Shaping a nanobody interface against a DUF5615 protein

The target is a DUF5615 domain-containing protein from a Chloroflexota bacterium: MRFVLDESADARLLPHLNALGHDVTRLGTDYPLGLPDHRVLAVAHEEYRILITNDTDFGELVFHHRQPHSGVILFRLGSYVPLPIRIARLDDVLHRYSDHLEEFLVVTLQRIRVRGAPLR

The starting binder is a nanobody: DVQLVESGGGLVQPGGSLRLSCAASGDISRFNTMGWYRQAPGKQRELVATIHSDIFELYADSVKGRFTISRDNAKNTVYLQMNSLRPEDTAVYYCNAIKYGRGPGKDQYWGQGTLVTVSS

Residues are numbered sequentially along each chain, without an antibody numbering scheme. The site centres on a target helix bearing Arg39, Ala42, Val43, Glu46 and Glu47. The binder's CDR2 loop lies against this helix and the target loop from Asp30 to Leu35, while CDR1 reaches target Glu46. CDR3 meets target Arg2 and the stretch from Glu47 to Arg49. All structures and binding effects here are computed rather than measured, and may be mistaken.

The first mutant carries p.Leu58Phe, at a CDR2 leucine resting on target Asp30 and Pro32. The model says the interface is about as strong as before, so the starting design remains the current lead. The ring also reaches target Thr29 and Tyr31, and binder His52 meets Tyr31, but the wider contact brings no clear gain.

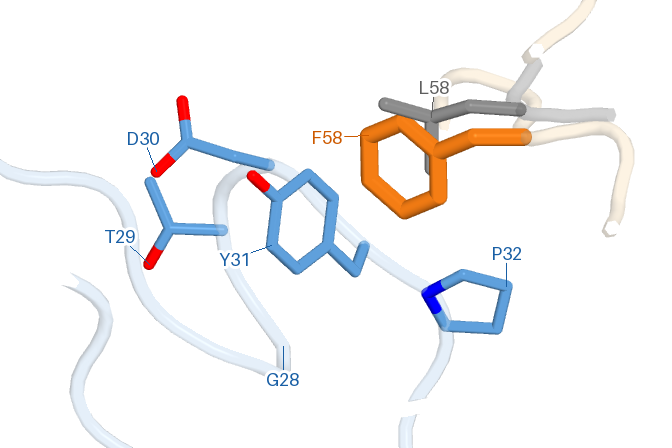
The change p.Leu58Phe, with the old side chain gray, the new one orange and target Gly28 to Pro32 blue. Here and below, any dashes link polar atoms that lie close in one sampled model; some don't hold up in repeat predictions, and the text doesn't count them.

In CDR3, p.Gly101Tyr replaces a glycine whose backbone hydrogen-bonds to target Arg2. With it in place, the binder is predicted to bind better, and this mutant becomes the current lead. The same bond persists and no contact is added, so the contacts do not explain the gain. Replacing glycine may make the loop less flexible.

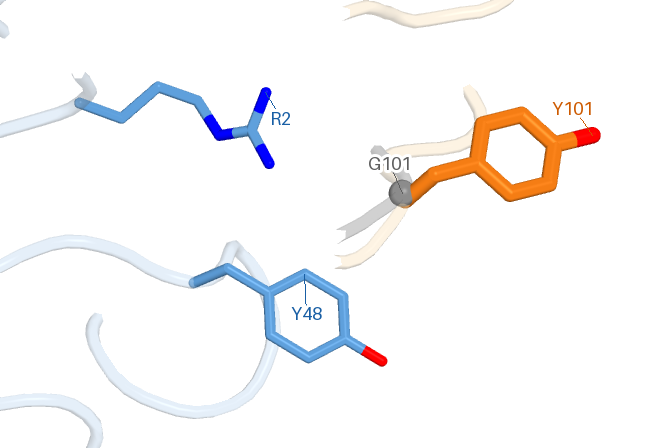
The change p.Gly101Tyr beside target Arg2 and Tyr48.

The pair p.Ser53Thr and p.Phe56Trp alters CDR2, where the serine hydrogen-bonds to target Glu46 and the phenylalanine sits among target Tyr31, Pro32, Leu35 and Val43. The modelled binder now binds less readily, and neither change is kept. Thr53 has no stable contact, Trp56 misses Leu35, and binder Ile55 loses target Ala42, Val43 and its hydrogen bond to Arg39. The larger ring may displace the loop, though either change could be responsible.

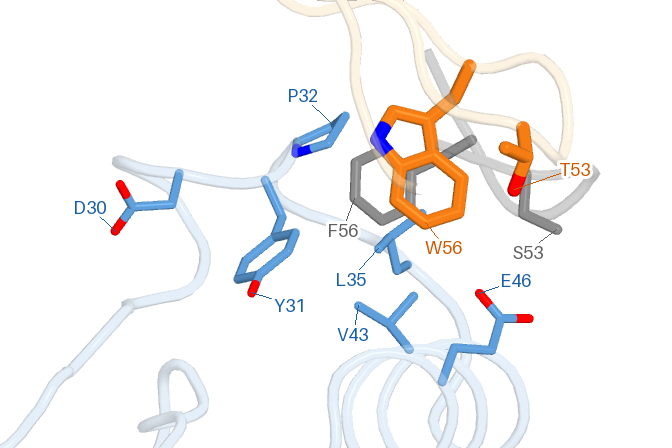
The changes p.Ser53Thr and p.Phe56Trp with target Tyr31, Pro32, Leu35, Val43 and Glu46.

The change p.Ile55His replaces a CDR2 residue that lies against target Arg39, Ala42 and Val43 and bonds to Arg39 through its backbone. It greatly weakens predicted binding and is dropped. The model cannot place the binder reliably, perhaps because a flat, polar ring fits this largely nonpolar patch of helix poorly.

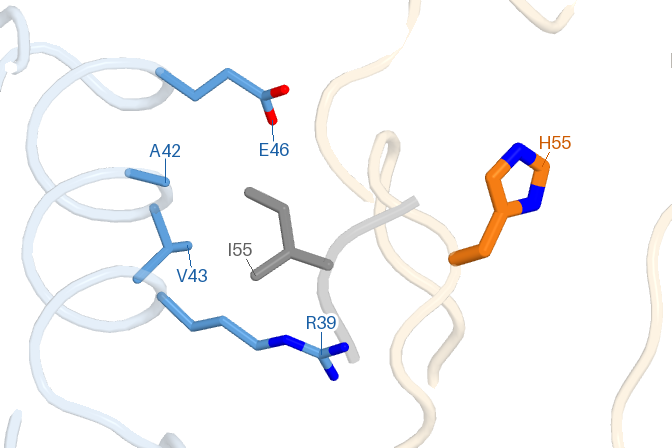
The change p.Ile55His, overlaid on the earlier pose, with target Arg39, Ala42, Val43 and Glu46.

Next, p.Tyr101Trp and p.Gly103Lys alter two CDR3 residues whose backbones bond to target Arg2. The pair is expected to weaken the complex and is set aside. Trp101 keeps its bond, whereas Lys103 only grazes Arg2. A positive charge near arginine may be unfavorable, but the tryptophan's share is unknown.

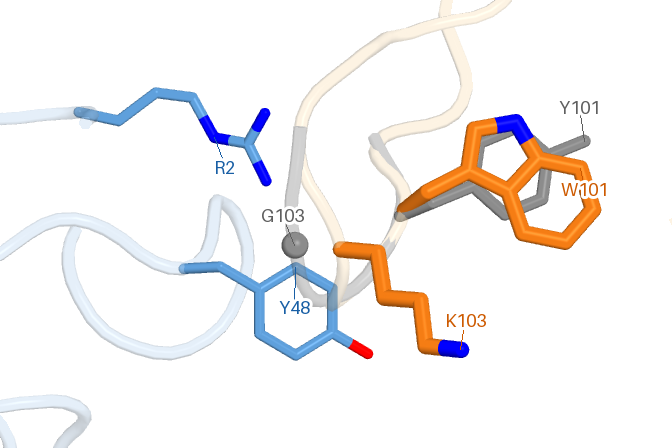
The changes p.Tyr101Trp and p.Gly103Lys near target Arg2 and Tyr48.

The single change p.Gly103Glu puts a negative charge at the same glycine, a backbone partner of target Arg2. The model says the interface weakens, so glycine stays. The backbone bond survives, leaving the loss unexplained by contacts. The loop may need a shape that glycine adopts most easily.

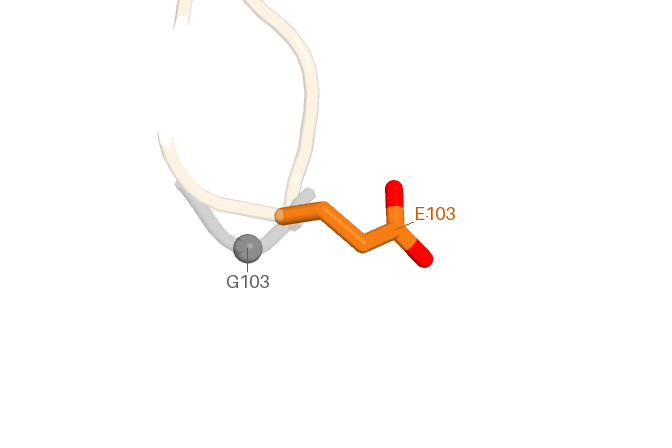
The change p.Gly103Glu, with no target residue close enough to draw.

The change p.Tyr100Thr shortens a CDR3 side chain that rests on target Arg2 and Glu47 and hydrogen-bonds to Arg49. With threonine in place, the binder is predicted to bind far worse, and tyrosine is retained. No dependable bound arrangement emerges. Threonine probably lacks the reach and broad surface needed to span these residues.

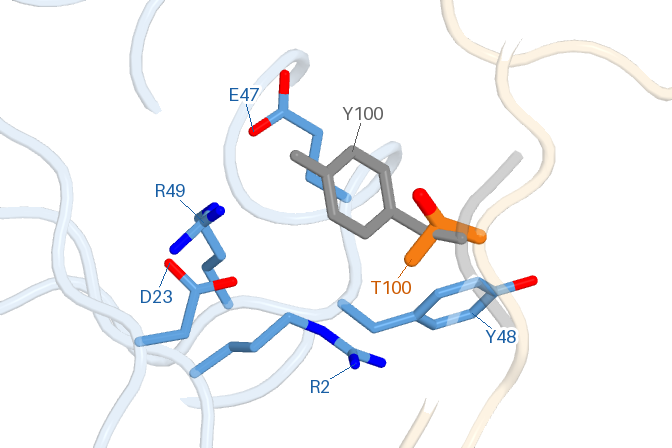
The change p.Tyr100Thr with target Arg2, Asp23, Glu47, Tyr48 and Arg49.

Another mutant combines p.Tyr100Asp, at that same tyrosine, with p.Arg102Met, at a CDR3 arginine lying against target Tyr48. The modelled binder now binds far less readily, and both changes are discarded. Its position on the target becomes uncertain. Losing the ring could suffice, as the threonine mutant suggests, and aspartate may also repel target Glu47.

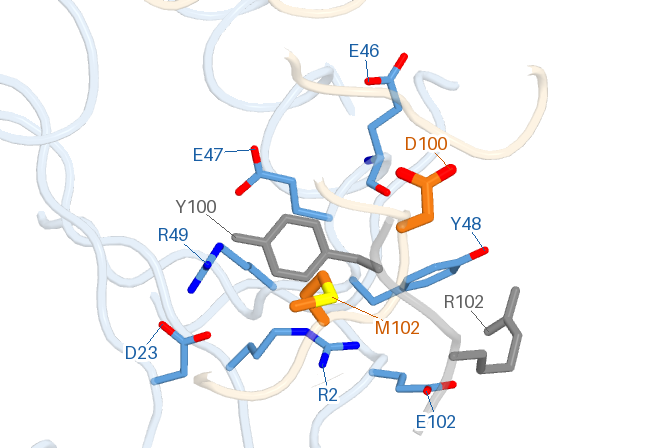
The changes p.Tyr100Asp and p.Arg102Met, overlaid on the earlier pose, near target Arg2, Glu47, Tyr48, Arg49 and Glu102.

Back in CDR2, p.Phe56Leu removes the ring nestled among target Tyr31, Pro32, Leu35 and Val43. It sharply weakens computed binding, and the current lead stands. Leucine misses Pro32, and binder Ile55 no longer rests against target Arg39. New contacts from binder Asn32 to target Glu46, and from binder His52 to target Tyr31 and Glu47, apparently cannot compensate for thinner coverage of the target loop.

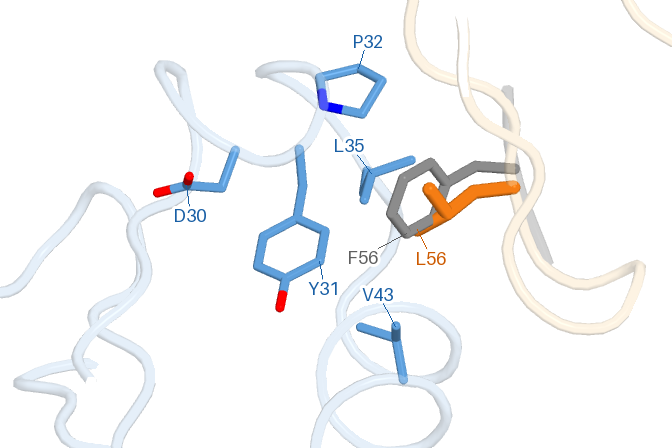
The change p.Phe56Leu with target Asp30, Tyr31, Pro32, Leu35 and Val43.

The change p.Phe56Tyr adds a hydroxyl to the same ring, in the same cluster of target residues. It is expected to weaken the complex greatly and is not kept. The ring retains its partners and binder His52 gains target Glu46 and Glu47, but binder Tyr100 loses its bond to target Arg49. Accommodating a hydroxyl in these nonpolar surroundings may shift the binder.

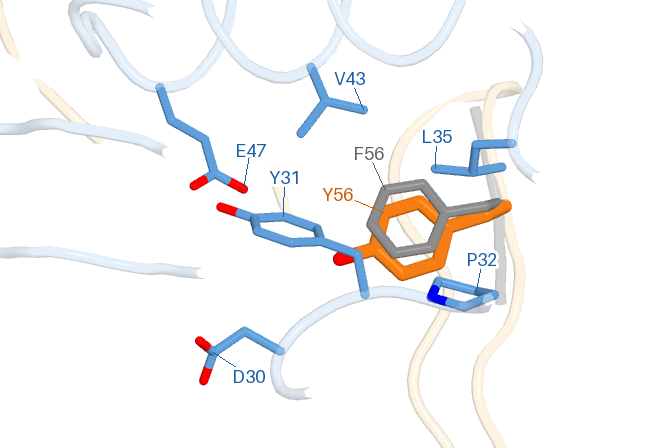
The change p.Phe56Tyr with target Tyr31, Pro32, Leu35, Val43 and Glu47.

The next mutant joins p.Phe56Leu and p.Leu58Phe. In the current lead both residues touch target Tyr31 and Pro32, with Phe56 also reaching Leu35 and Val43, and Leu58 reaching Asp30. The model says the pair strengthens the interface, and both changes enter the current lead. Leu56 again misses Pro32, but Phe58 covers target Thr29 through Pro32. Binder Asn32 and Thr33 gain hydrogen bonds to target Glu46 and Glu47 respectively, while binder Ser53 loses its bond to Glu46. Separately, one change is very harmful and the other neutral, so the gain belongs to the combination. A smaller residue at 56 may let the ring at 58 settle better.

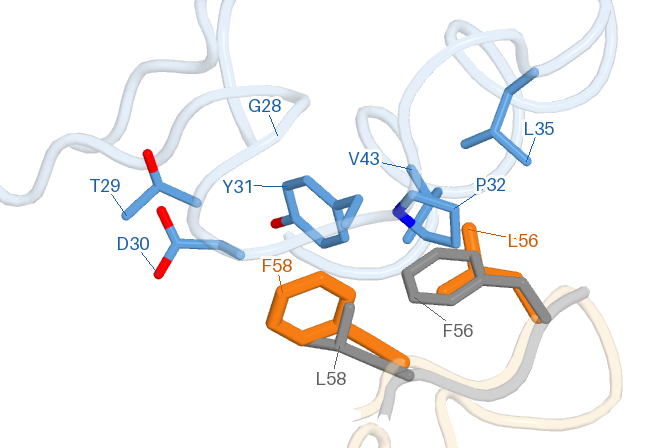
The changes p.Phe56Leu and p.Leu58Phe with target Gly28 to Pro32, Leu35 and Val43.

The changes p.His52Tyr and p.Leu56Ile affect CDR2 residues that both touch target Tyr31 and Val43. The histidine also hydrogen-bonds to target Glu47, and the leucine meets Leu35. With both in place, predicted binding is far worse, and neither is retained. The model finds no convincing placement. A larger ring or branching nearer the backbone could crowd this spot, but the effects cannot be separated.

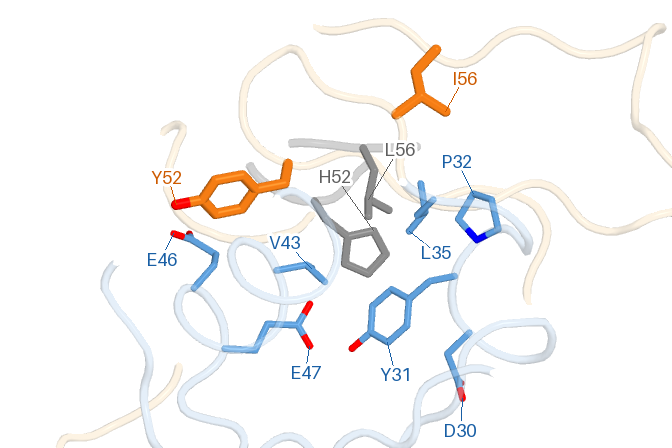
The changes p.His52Tyr and p.Leu56Ile, overlaid on the earlier pose, near target Tyr31, Leu35, Val43 and Glu47.

The pair p.Thr33Asn and p.Pro104Glu replaces a CDR1 threonine bonded to target Glu47 and a CDR3 proline that brushes target Arg2. The modelled binder now binds much less readily, so the pair is dropped. Asn33 makes no lasting contact, although Glu104 bonds to the backbone of target Met1 and binder Ser53 regains its bond to target Glu46. Losing the Glu47 contact, proline's rigidity, or both may outweigh these additions.

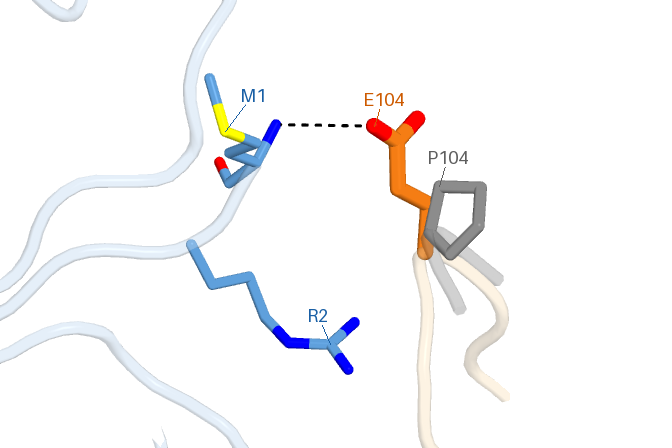
The change p.Pro104Glu beside target Met1 and Arg2.

Next come p.Phe58Tyr, at the ring covering target Thr29 to Pro32, and p.Tyr100Asp, at the ring meeting target Arg2, Glu47 and Arg49. Together they greatly weaken predicted binding and are discarded. As in the other mutants lacking binder Tyr100, the complex cannot be modelled reliably, so little can be inferred about tyrosine at 58.

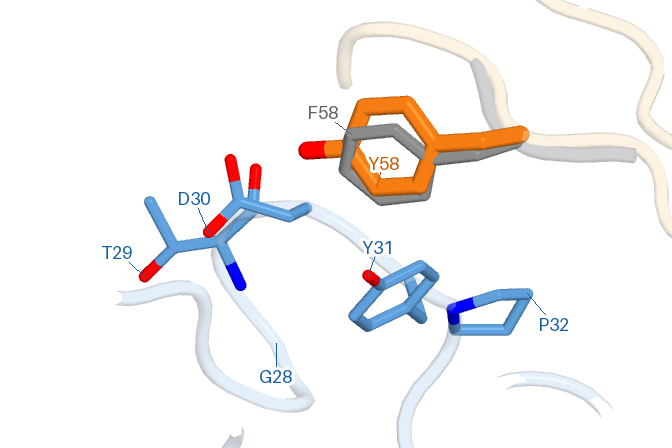
The change p.Phe58Tyr, overlaid on the earlier pose, with target Gly28 to Pro32.

The changes p.Thr33Val and p.Ser53Gln replace the threonine bonded to target Glu47 and the serine now resting against target Glu46. They are expected to strengthen the complex, and this mutant becomes the current lead. Val33 lies against Glu47 without a hydrogen bond, Gln53 still meets Glu46, and binder Leu56 trades target Leu35 for Pro32. A closer fit against the glutamates' carbon atoms may help, though neither change can be credited alone.

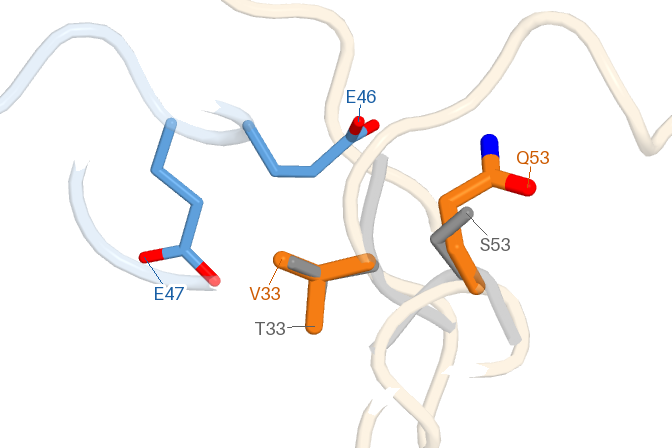
The changes p.Thr33Val and p.Ser53Gln beside target Glu46 and Glu47.

In CDR3, p.Lys106Pro replaces a lysine in only glancing contact with target Arg2 and Asp23. The model says the interface weakens greatly, and lysine stays. Proline still skims Arg2, but binder Gly105 loses its backbone bond to that residue and binder Val33 leaves target Glu47. Proline's constrained backbone probably distorts the loop.

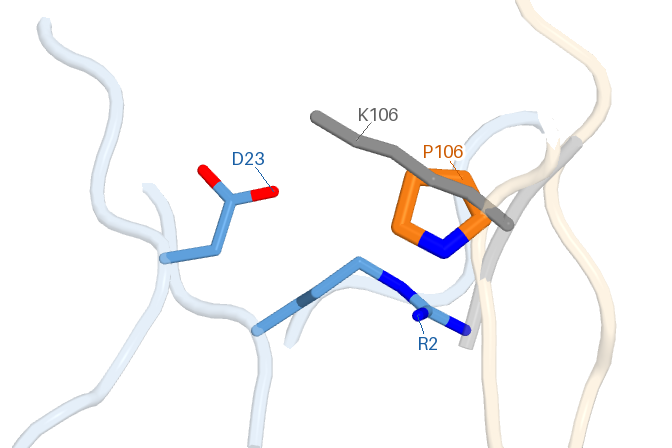
The change p.Lys106Pro near target Arg2 and Asp23.

The pair p.Tyr101Phe and p.Arg102Lys alters the tyrosine whose backbone bonds to target Arg2 and the arginine that touches target Tyr48 and now forms a salt bridge with target Glu102. With both in place, predicted binding is about the same, and the current lead is unchanged. The backbone bond and Tyr48 contact persist while the salt bridge disappears, suggesting that neither the bridge nor the hydroxyl is essential.

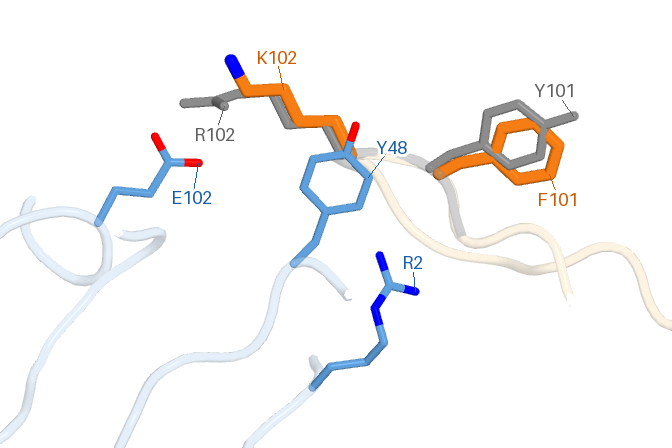
The changes p.Tyr101Phe and p.Arg102Lys with target Arg2, Tyr48 and Glu102.

The best design carries p.Thr33Val, p.Ser53Gln, p.Phe56Leu, p.Leu58Phe and p.Gly101Tyr. Its interface is modelled with confidence, and it is predicted to bind far better than the start. Its sequence is: DVQLVESGGGLVQPGGSLRLSCAASGDISRFNVMGWYRQAPGKQRELVATIHQDILEFYADSVKGRFTISRDNAKNTVYLQMNSLRPEDTAVYYCNAIKYYRGPGKDQYWGQGTLVTVSS

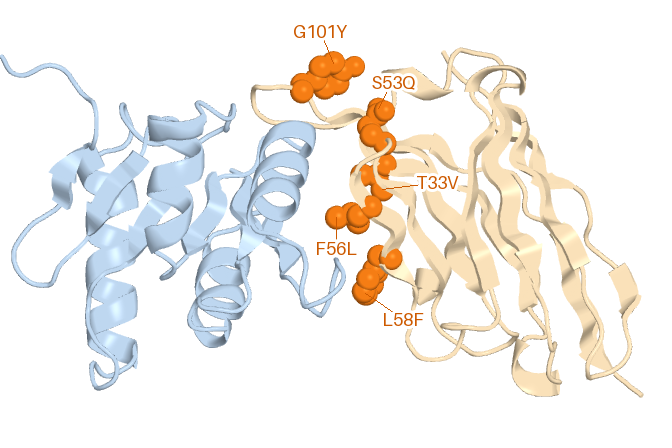
The whole final complex, with the target pale blue, the binder pale orange and the changed side chains as orange spheres.

For this target, the predictions favor a closely fitted, mostly nonpolar CDR2, with binder Ile55 on the helix and Leu56 paired with Phe58 around target Tyr31 and Pro32. At target Glu46 and Glu47, they favor binder Val33 and Gln53 together, alongside hydrogen bonds from binder Asn32 and His52. In CDR3, they favor tyrosine at 100, an aromatic residue such as tyrosine at 101, and a long positive side chain at 102, with the backbone of Gly103 and Gly105 holding target Arg2. They argue against histidine at binder position 55, tyrosine at 56, leucine at 56 without Phe58, small polar residues at 100, charged residues at 103 and proline at 106.